Engineer: The target is the transcriptional regulatory protein resD from Actinomycetes, possibly just one domain of it: MGTILVVDDEPDLRFLAKRILTRAGHQVIAAGNGADALEAVRQVRPDLVVTDMMMPVMNGVELIRRLRADPVTAGIPILAASSDWHLAVEADAALAKPYGRADLVEAAERLLREGSDRR

The starting binder is this nanobody: QVQLQESGGGLVQAGGSLRLSCAASGRTDILKIVGWFRQAPGKEREFVATVNLITGRIVYADFVKGRFTLSRDNAKNMVYLQMNSLKPEDTAVYYCGASNSGMVSFRARGWDYWGQGTQVTVSS

Here is the predicted structure of the unmutated complex.
Amino acid sequence: MGTILVVDDEPDLRFLAKRILTRAGHQVIAAGNGADALEAVRQVRPDLVVTDMMMPVMNGVELIRRLRADPVTAGIPILAASSDWHLAVEADAALAKPYGRADLVEAAERLLREGSDRR
Amino acid sequence: QVQLQESGGGLVQAGGSLRLSCAASGRTDILKIVGWFRQAPGKEREFVATVNLITGRIVYADFVKGRFTLSRDNAKNMVYLQMNSLKPEDTAVYYCGASNSGMVSFRARGWDYWGQGTQVTVSS
Repeated sequence: MGTILVVDDEPDLRFLAKRILTRAGHQVIAAGNGADALEAVRQVRPDLVVTDMMMPVMNGVELIRRLRADPVTAGIPILAASSDWHLAVEADAALAKPYGRADLVEAAERLLREGSDRR
Repeated sequence: QVQLQESGGGLVQAGGSLRLSCAASGRTDILKIVGWFRQAPGKEREFVATVNLITGRIVYADFVKGRFTLSRDNAKNMVYLQMNSLKPEDTAVYYCGASNSGMVSFRARGWDYWGQGTQVTVSS
């Protein structure tokens, strides 16, 4: 169980990811772009960020760089859920779109577990 | 259930080339991701390259910059890393890793199976 921030500019995909991860027992916060994601992180520090890479206003690469640059958020695991994998190497892991429900849950839980083990 | 064996390491002059091989055996039908990491003395294992066996997509670490090419022979359960234009900073133990997850991890902790490693030493 953990708090997961889902960042995706596609409302249907954002809602779907939120539904999948909530049913898996996690608390989920959603944002439509990188700028809104950063604001959400300031309100509640998530245990995991799941982000699209190509988004308007602030894309996933810039979001990751901002999170890494701030010591408070630099250690948060990041899963890139994207079809643009050349950009995703900045994250901790990548999951190709389209993904299945089980793949998303497994990926999220692996990263949450790995983050907990570092402590 | 899955065994990985690396080979092809050795000593080479800067600018030279090596081809690493990774042979997979056992329950290879469960594998979704295969890739290469490396570990220099005193450092953590570092992502080098990976291939998704289902989609065929290959991802390289930024430091590779076209110098390394990952390829595979599915019939033989082999994955290869052709390393060209080698530099002294490429000196490390190179590990083949594999995962039964659809997620490609850029961290060593996200992988299920590891080989024993093969030493690559690049002299000045």

Where do they meet?

Analyst: At a target strand around A93 to A96 and the helices beside it. In the binder's CDR3, V104 and F106 form backbone hydrogen bonds with target A94 and D92, while M103 and F106 cover largely hydrophobic patches. Binder R57 and V59, in CDR2, rest against target W85. Numbering is sequential along each chain and follows no antibody scheme. All structures and binding effects here are computed, and it would take experiments to confirm them.

Engineer: The first variant combines R57->F and G102->A. Binder R57 lies against target W85, and G102, in CDR3, only grazes target A94 and L95. What happens?

Analyst: The predicted effect is positive, so this becomes the template, the best design so far and the base for further mutations. F57 keeps target W85 and adds A96, while A102 meets target D103. Binder R109 trades its salt bridge with target D117 for contact with the like-charged R118. Added nonpolar packing may explain the gain, but neither mutation can be credited separately.

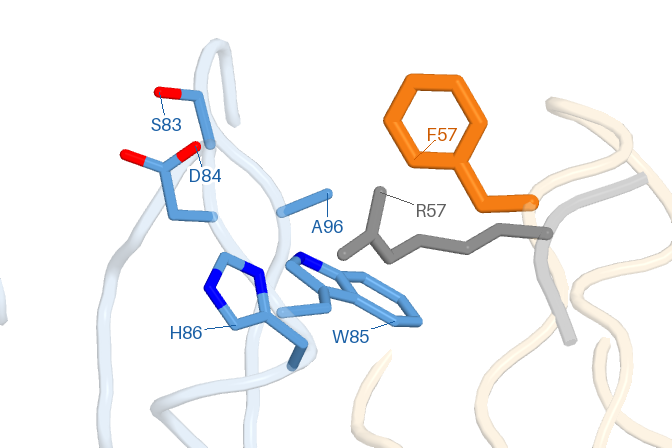
R57->F beside target S83, D84, W85, H86 and A96, with the old side chain gray, the new one orange and target residues blue. Each close-up shows one of several predicted models, with close polar atoms joined by dashes; some don't hold up in repeat predictions, and the text doesn't count them.

Engineer: What about F106->I? The ring touches target A88, V89, D92, A93 and A94.

Analyst: Predicted affinity falls sharply. I106 keeps the backbone hydrogen bond and packing with target D92 but loses the other four residues. Isoleucine is hydrophobic too, yet it probably cannot span this patch as a broad, flat ring does.

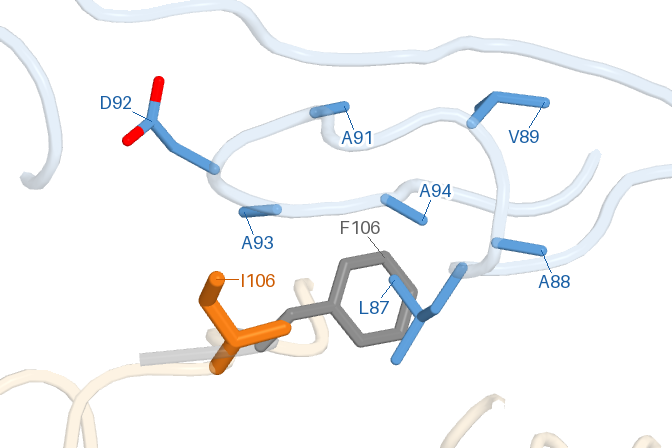
F106->I with target L87, A88, V89, A91, D92, A93 and A94.

Engineer: And I58->T, in CDR2? I58 has no stable contact with the target in this template.

Analyst: Predicted affinity is essentially unchanged, and the template keeps I58. Threonine makes no lasting contact either, so this side chain seems to contribute little to the interface.

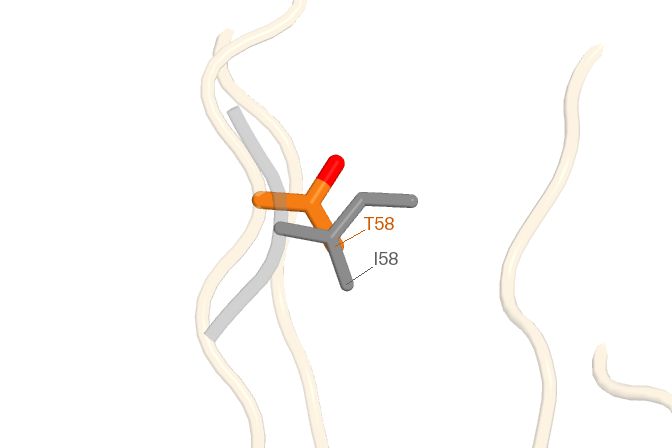
I58->T, with no target residue near enough to draw.

Engineer: Binder M103 sits among target L79, A93, A107, R110 and L111. How does M103->V fare?

Analyst: It is expected to reduce affinity greatly. V103 touches target A93, A94 and A107 but misses L79, R110 and L111. Methionine's long, flexible chain likely reaches between strand and helix in a way that short, branched valine cannot.

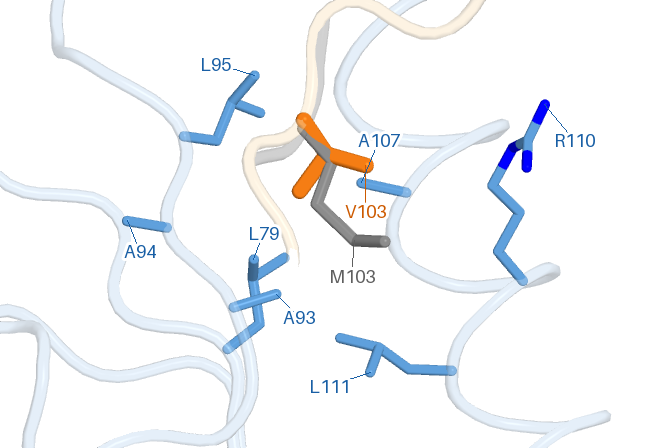
M103->V among target L79, A93, A94, L95, A107, R110 and L111.

Engineer: Take S101->E with D112->V, both in CDR3. S101 hydrogen-bonds to target E106 and touches target R110, which also forms a salt bridge with binder D112.

Analyst: The predicted effect is negative. E101 makes its own salt bridge to target R110 but lies against the like-charged E106. V112 has no steady partner, and binder N100 loses its hydrogen bond to target R110. Charge repulsion, loss of the original bridge or both could be responsible.

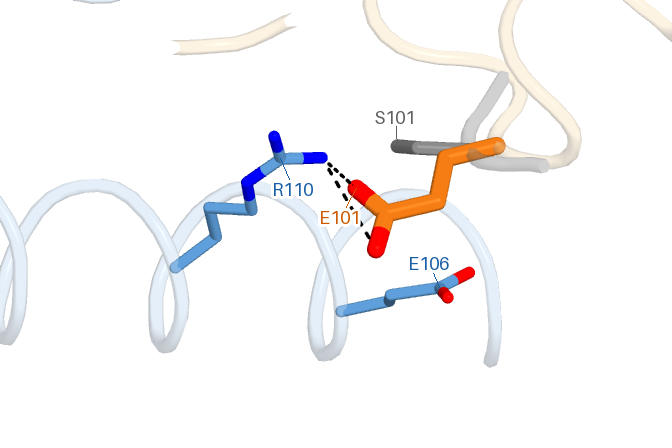
S101->E next to target E106 and R110.

Engineer: What if A102->Y comes with F106->K? A102 contacts target D103, and F106 covers the patch from target A88 to A94.

Analyst: Predicted affinity drops steeply. No reliable bound arrangement emerges, so there are no new contacts to interpret. A charged lysine on that mostly nonpolar patch is a plausible cause, though the bulky tyrosine may contribute.

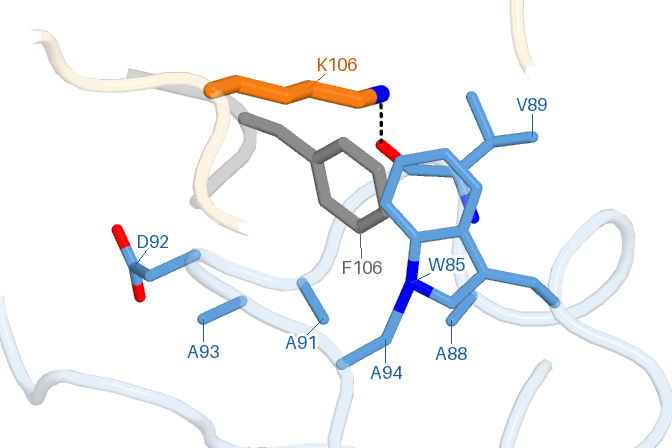
F106->K with target W85, A88, V89, A91, D92, A93 and A94.

Engineer: Back in CDR2, V59 touches only target W85. What does V59->Y do?

Analyst: It is expected to enhance affinity, and Y59 joins F57 and A102 in the template. Tyrosine retains target W85 and extends to V89 and A94. That wider coverage apparently outweighs two lost contacts, binder N100 with target R110 and binder V104 with target W85.

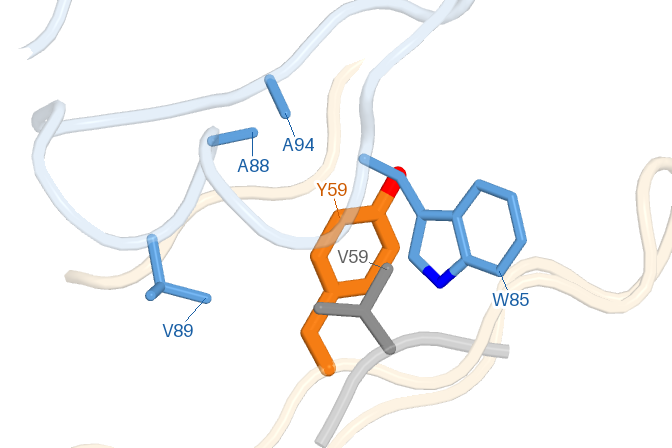
V59->Y beside target W85, A88, V89 and A94.

Engineer: Consider Y59->V plus A108->E. Y59 contacts target W85, V89 and A94, while A108, in CDR3, has no consistent partner.

Analyst: Predicted affinity falls. V59 reaches only target W85, E108 finds no partner, and binder F57 loses target A96, although the N100 and V104 contacts return. Giving up the tyrosine's packing is the likely cause, and the glutamate's own effect is unresolved.

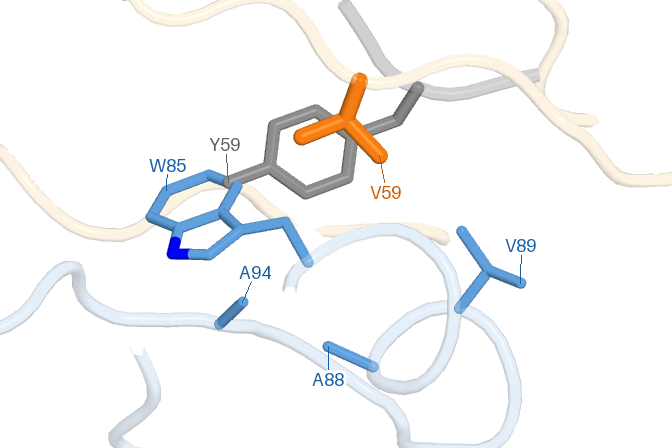
Y59->V beside target W85, A88, V89 and A94.

Engineer: How about V104->L? In this template, V104 makes just its backbone hydrogen bond with target A94.

Analyst: The predicted effect is strongly negative. L104 keeps that bond and touches target W85. Binder K32 gains a salt bridge to target D103, and binder N100 bonds to target R110 again, but Y59 loses target A94. The longer leucine may crowd the space the tyrosine uses. More contacts need not mean a better fit.

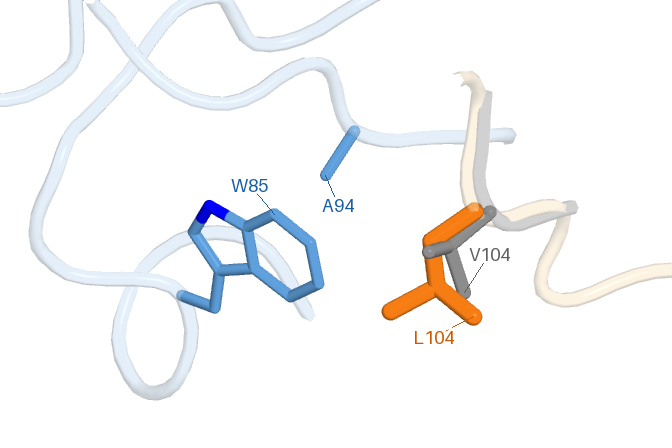
V104->L with target W85 and A94.

Engineer: Suppose V34->A accompanies Y59->V. V34, in CDR1, makes no regular target contact, and Y59 spans target W85, V89 and A94.

Analyst: The pair is expected to reduce affinity. A34 remains out of contact, and V59 holds target W85 and V89 without A94. Binder F57 loses target A96, while binder K32, N100 and V104 pick up contacts. This again fits a preference for tyrosine, though A34 could also affect the nanobody's own packing.

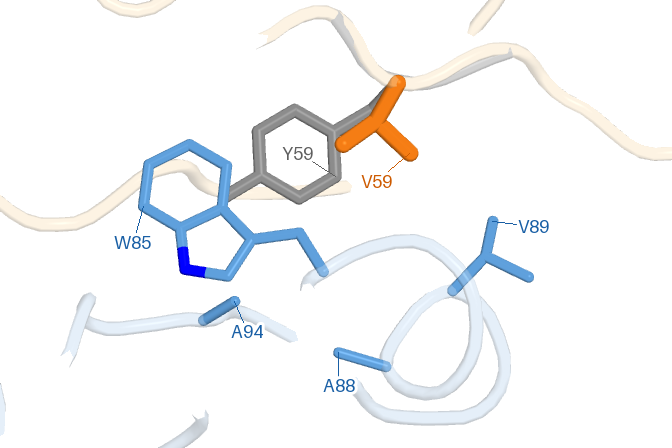
Y59->V near target W85, A88, V89 and A94.

Engineer: Y59->F removes only the hydroxyl from the ring touching those same three target residues. Does that matter?

Analyst: It does, as predicted affinity declines. F59 contacts target W85 and V89 but not A94, and binder R107 stops packing against target D92, while K32 and N100 gain their polar contacts. The hydroxyl may supply reach or help position the ring, although no hydrogen bond from it is evident.

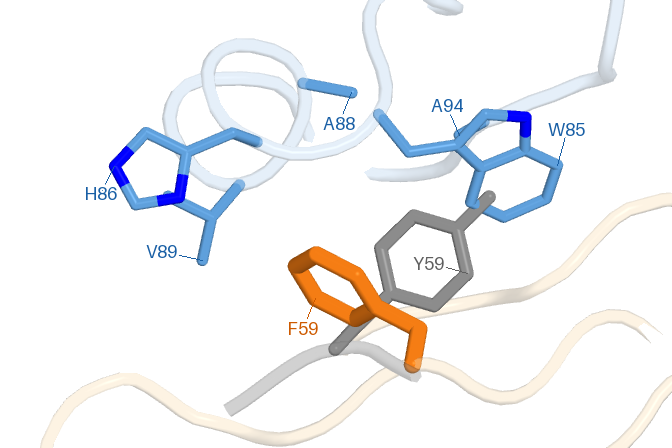
Y59->F with target W85, H86, A88, V89 and A94.

Engineer: What about I58->T together with V104->L? I58 now has a backbone hydrogen bond to target W85, and V104 has its own to target A94.

Analyst: A large fall in affinity is predicted. T58 has no persistent contact, while L104 keeps its bond and touches target W85. The K32 and N100 contacts appear again, but F57 loses target A96 and Y59 loses target A94. Leucine alone carries a large penalty, so it could account for this one.

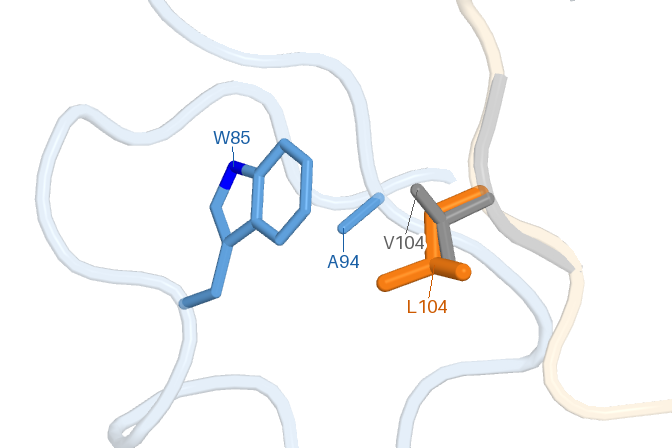
V104->L near target W85 and A94.

Engineer: N52, in CDR2, has no sustained contact with the target. What follows from N52->S?

Analyst: The predicted effect is neutral, and the template retains N52. Serine does not engage the target either, which probably explains the tolerance. Binder N100 regains its hydrogen bond to target R110 without evident benefit.

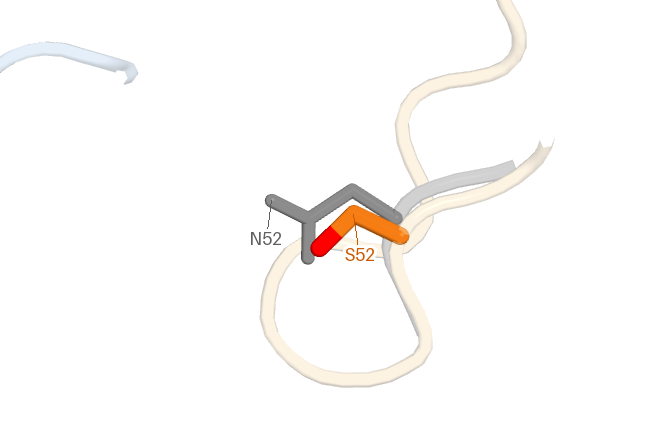
N52->S, with no target residue close enough to show.

Engineer: And V104->L with A108->E? V104 pairs with the backbone of target A94, and A108 has no steady contact.

Analyst: Together they are expected to reduce affinity substantially. L104 preserves the backbone bond and E108 stays unengaged. Binder N100 bonds to target R110, but Y59 loses both target V89 and A94. This too suggests that leucine disturbs the neighboring tyrosine.

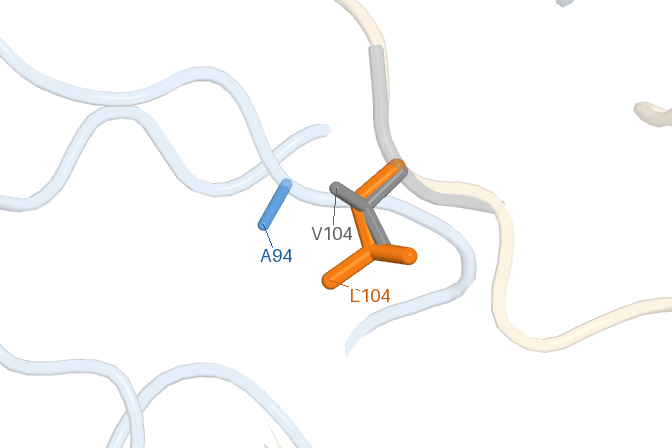
V104->L beside target A94.

Engineer: Another variant pairs V104->L with W111->Y. V104 has that bond to target A94, while W111, also in CDR3, has no lasting target contact.

Analyst: Predicted affinity falls markedly. L104 both bonds to and presses against target A94, and Y111 makes no stable contact. Binder Y59 loses target A94, and binder F106 loses target V89. The role of Y111 is not isolated, but every L104 variant separates Y59 from target A94, which supports the crowding explanation.

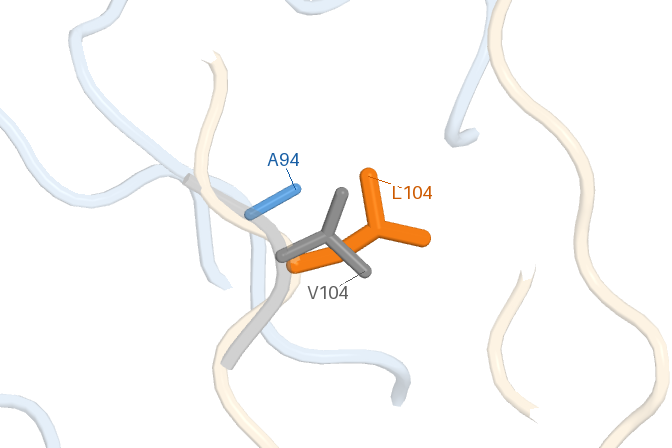
V104->L with target A94.

Engineer: In this template, binder S101 only brushes target E106 and R110. What does S101->I do?

Analyst: Its predicted effect is negative. I101 packs against both residues, yet binder Y59 loses target V89 and A94. A bulky hydrophobic group may suit this charged spot poorly and shift how the binder sits.

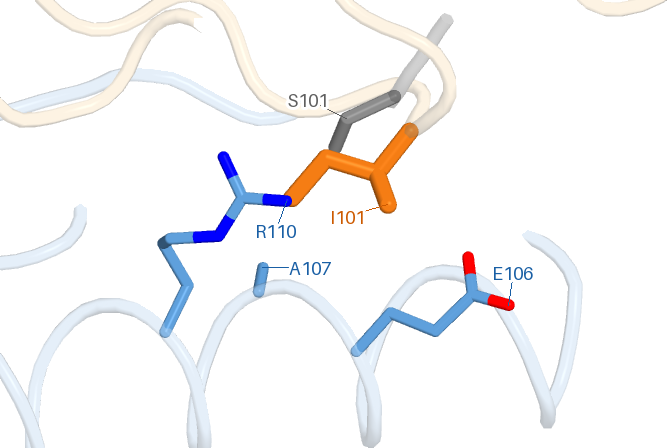
S101->I beside target E106, A107 and R110.

Engineer: How about S105->I with F106->A? S105, in CDR3, skims target D92 and A93. F106 bonds to the backbone of target D92 and covers the surrounding patch.

Analyst: The predicted effect is severely negative. The binder cannot be placed with confidence, so its contacts are unknown. Removing the ring is a likely cause, consistent with the other F106 replacements, but I105 may share responsibility.

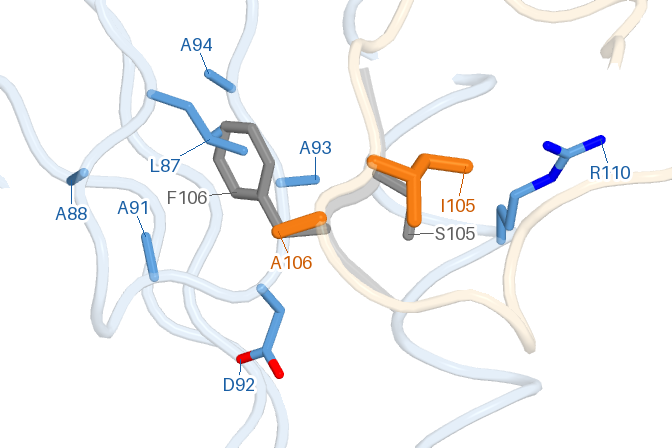
F106->A and S105->I with target L87, A88, A91, D92, A93, A94 and R110.

Engineer: Which design comes out best overall?

Analyst: The template carrying R57->F, V59->Y and G102->A. Its predicted affinity is far above the starting design's, and its modelled interface is moderately confident. Its sequence is: QVQLQESGGGLVQAGGSLRLSCAASGRTDILKIVGWFRQAPGKEREFVATVNLITGFIYYADFVKGRFTLSRDNAKNMVYLQMNSLKPEDTAVYYCGASNSAMVSFRARGWDYWGQGTQVTVSS

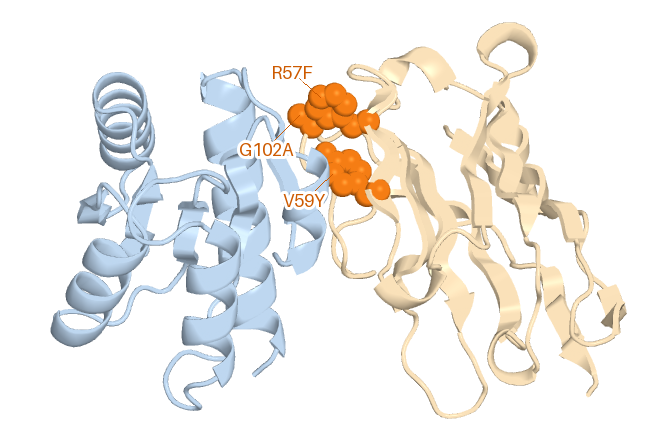
The whole final complex, with the target pale blue, the binder pale orange and side chains that differ from the start as orange spheres.

Engineer: So what does this target want from a binder?

Analyst: The predictions favor a CDR3 that pairs its backbone with target D92 and A94 and fills the nonpolar surface alongside. That calls for a long, flexible methionine at binder position 103, a compact valine at 104 and an aromatic phenylalanine at 106. In CDR2, tyrosine at 59 spans target W85, V89 and A94 and is preferred to valine or phenylalanine. Binder F57 and A102 are favored as a pair. Near target E106 and R110, the predictions support keeping the binder's small, polar S101 and its salt-bridging D112, though the aspartate's contribution is not isolated.

They argue against shortening binder residue 103, enlarging 104 to leucine, removing the ring at 106 or putting a bulky hydrophobic group at 101. Serine at 52 and threonine at 58 appear tolerated on their own but offer no predicted gain.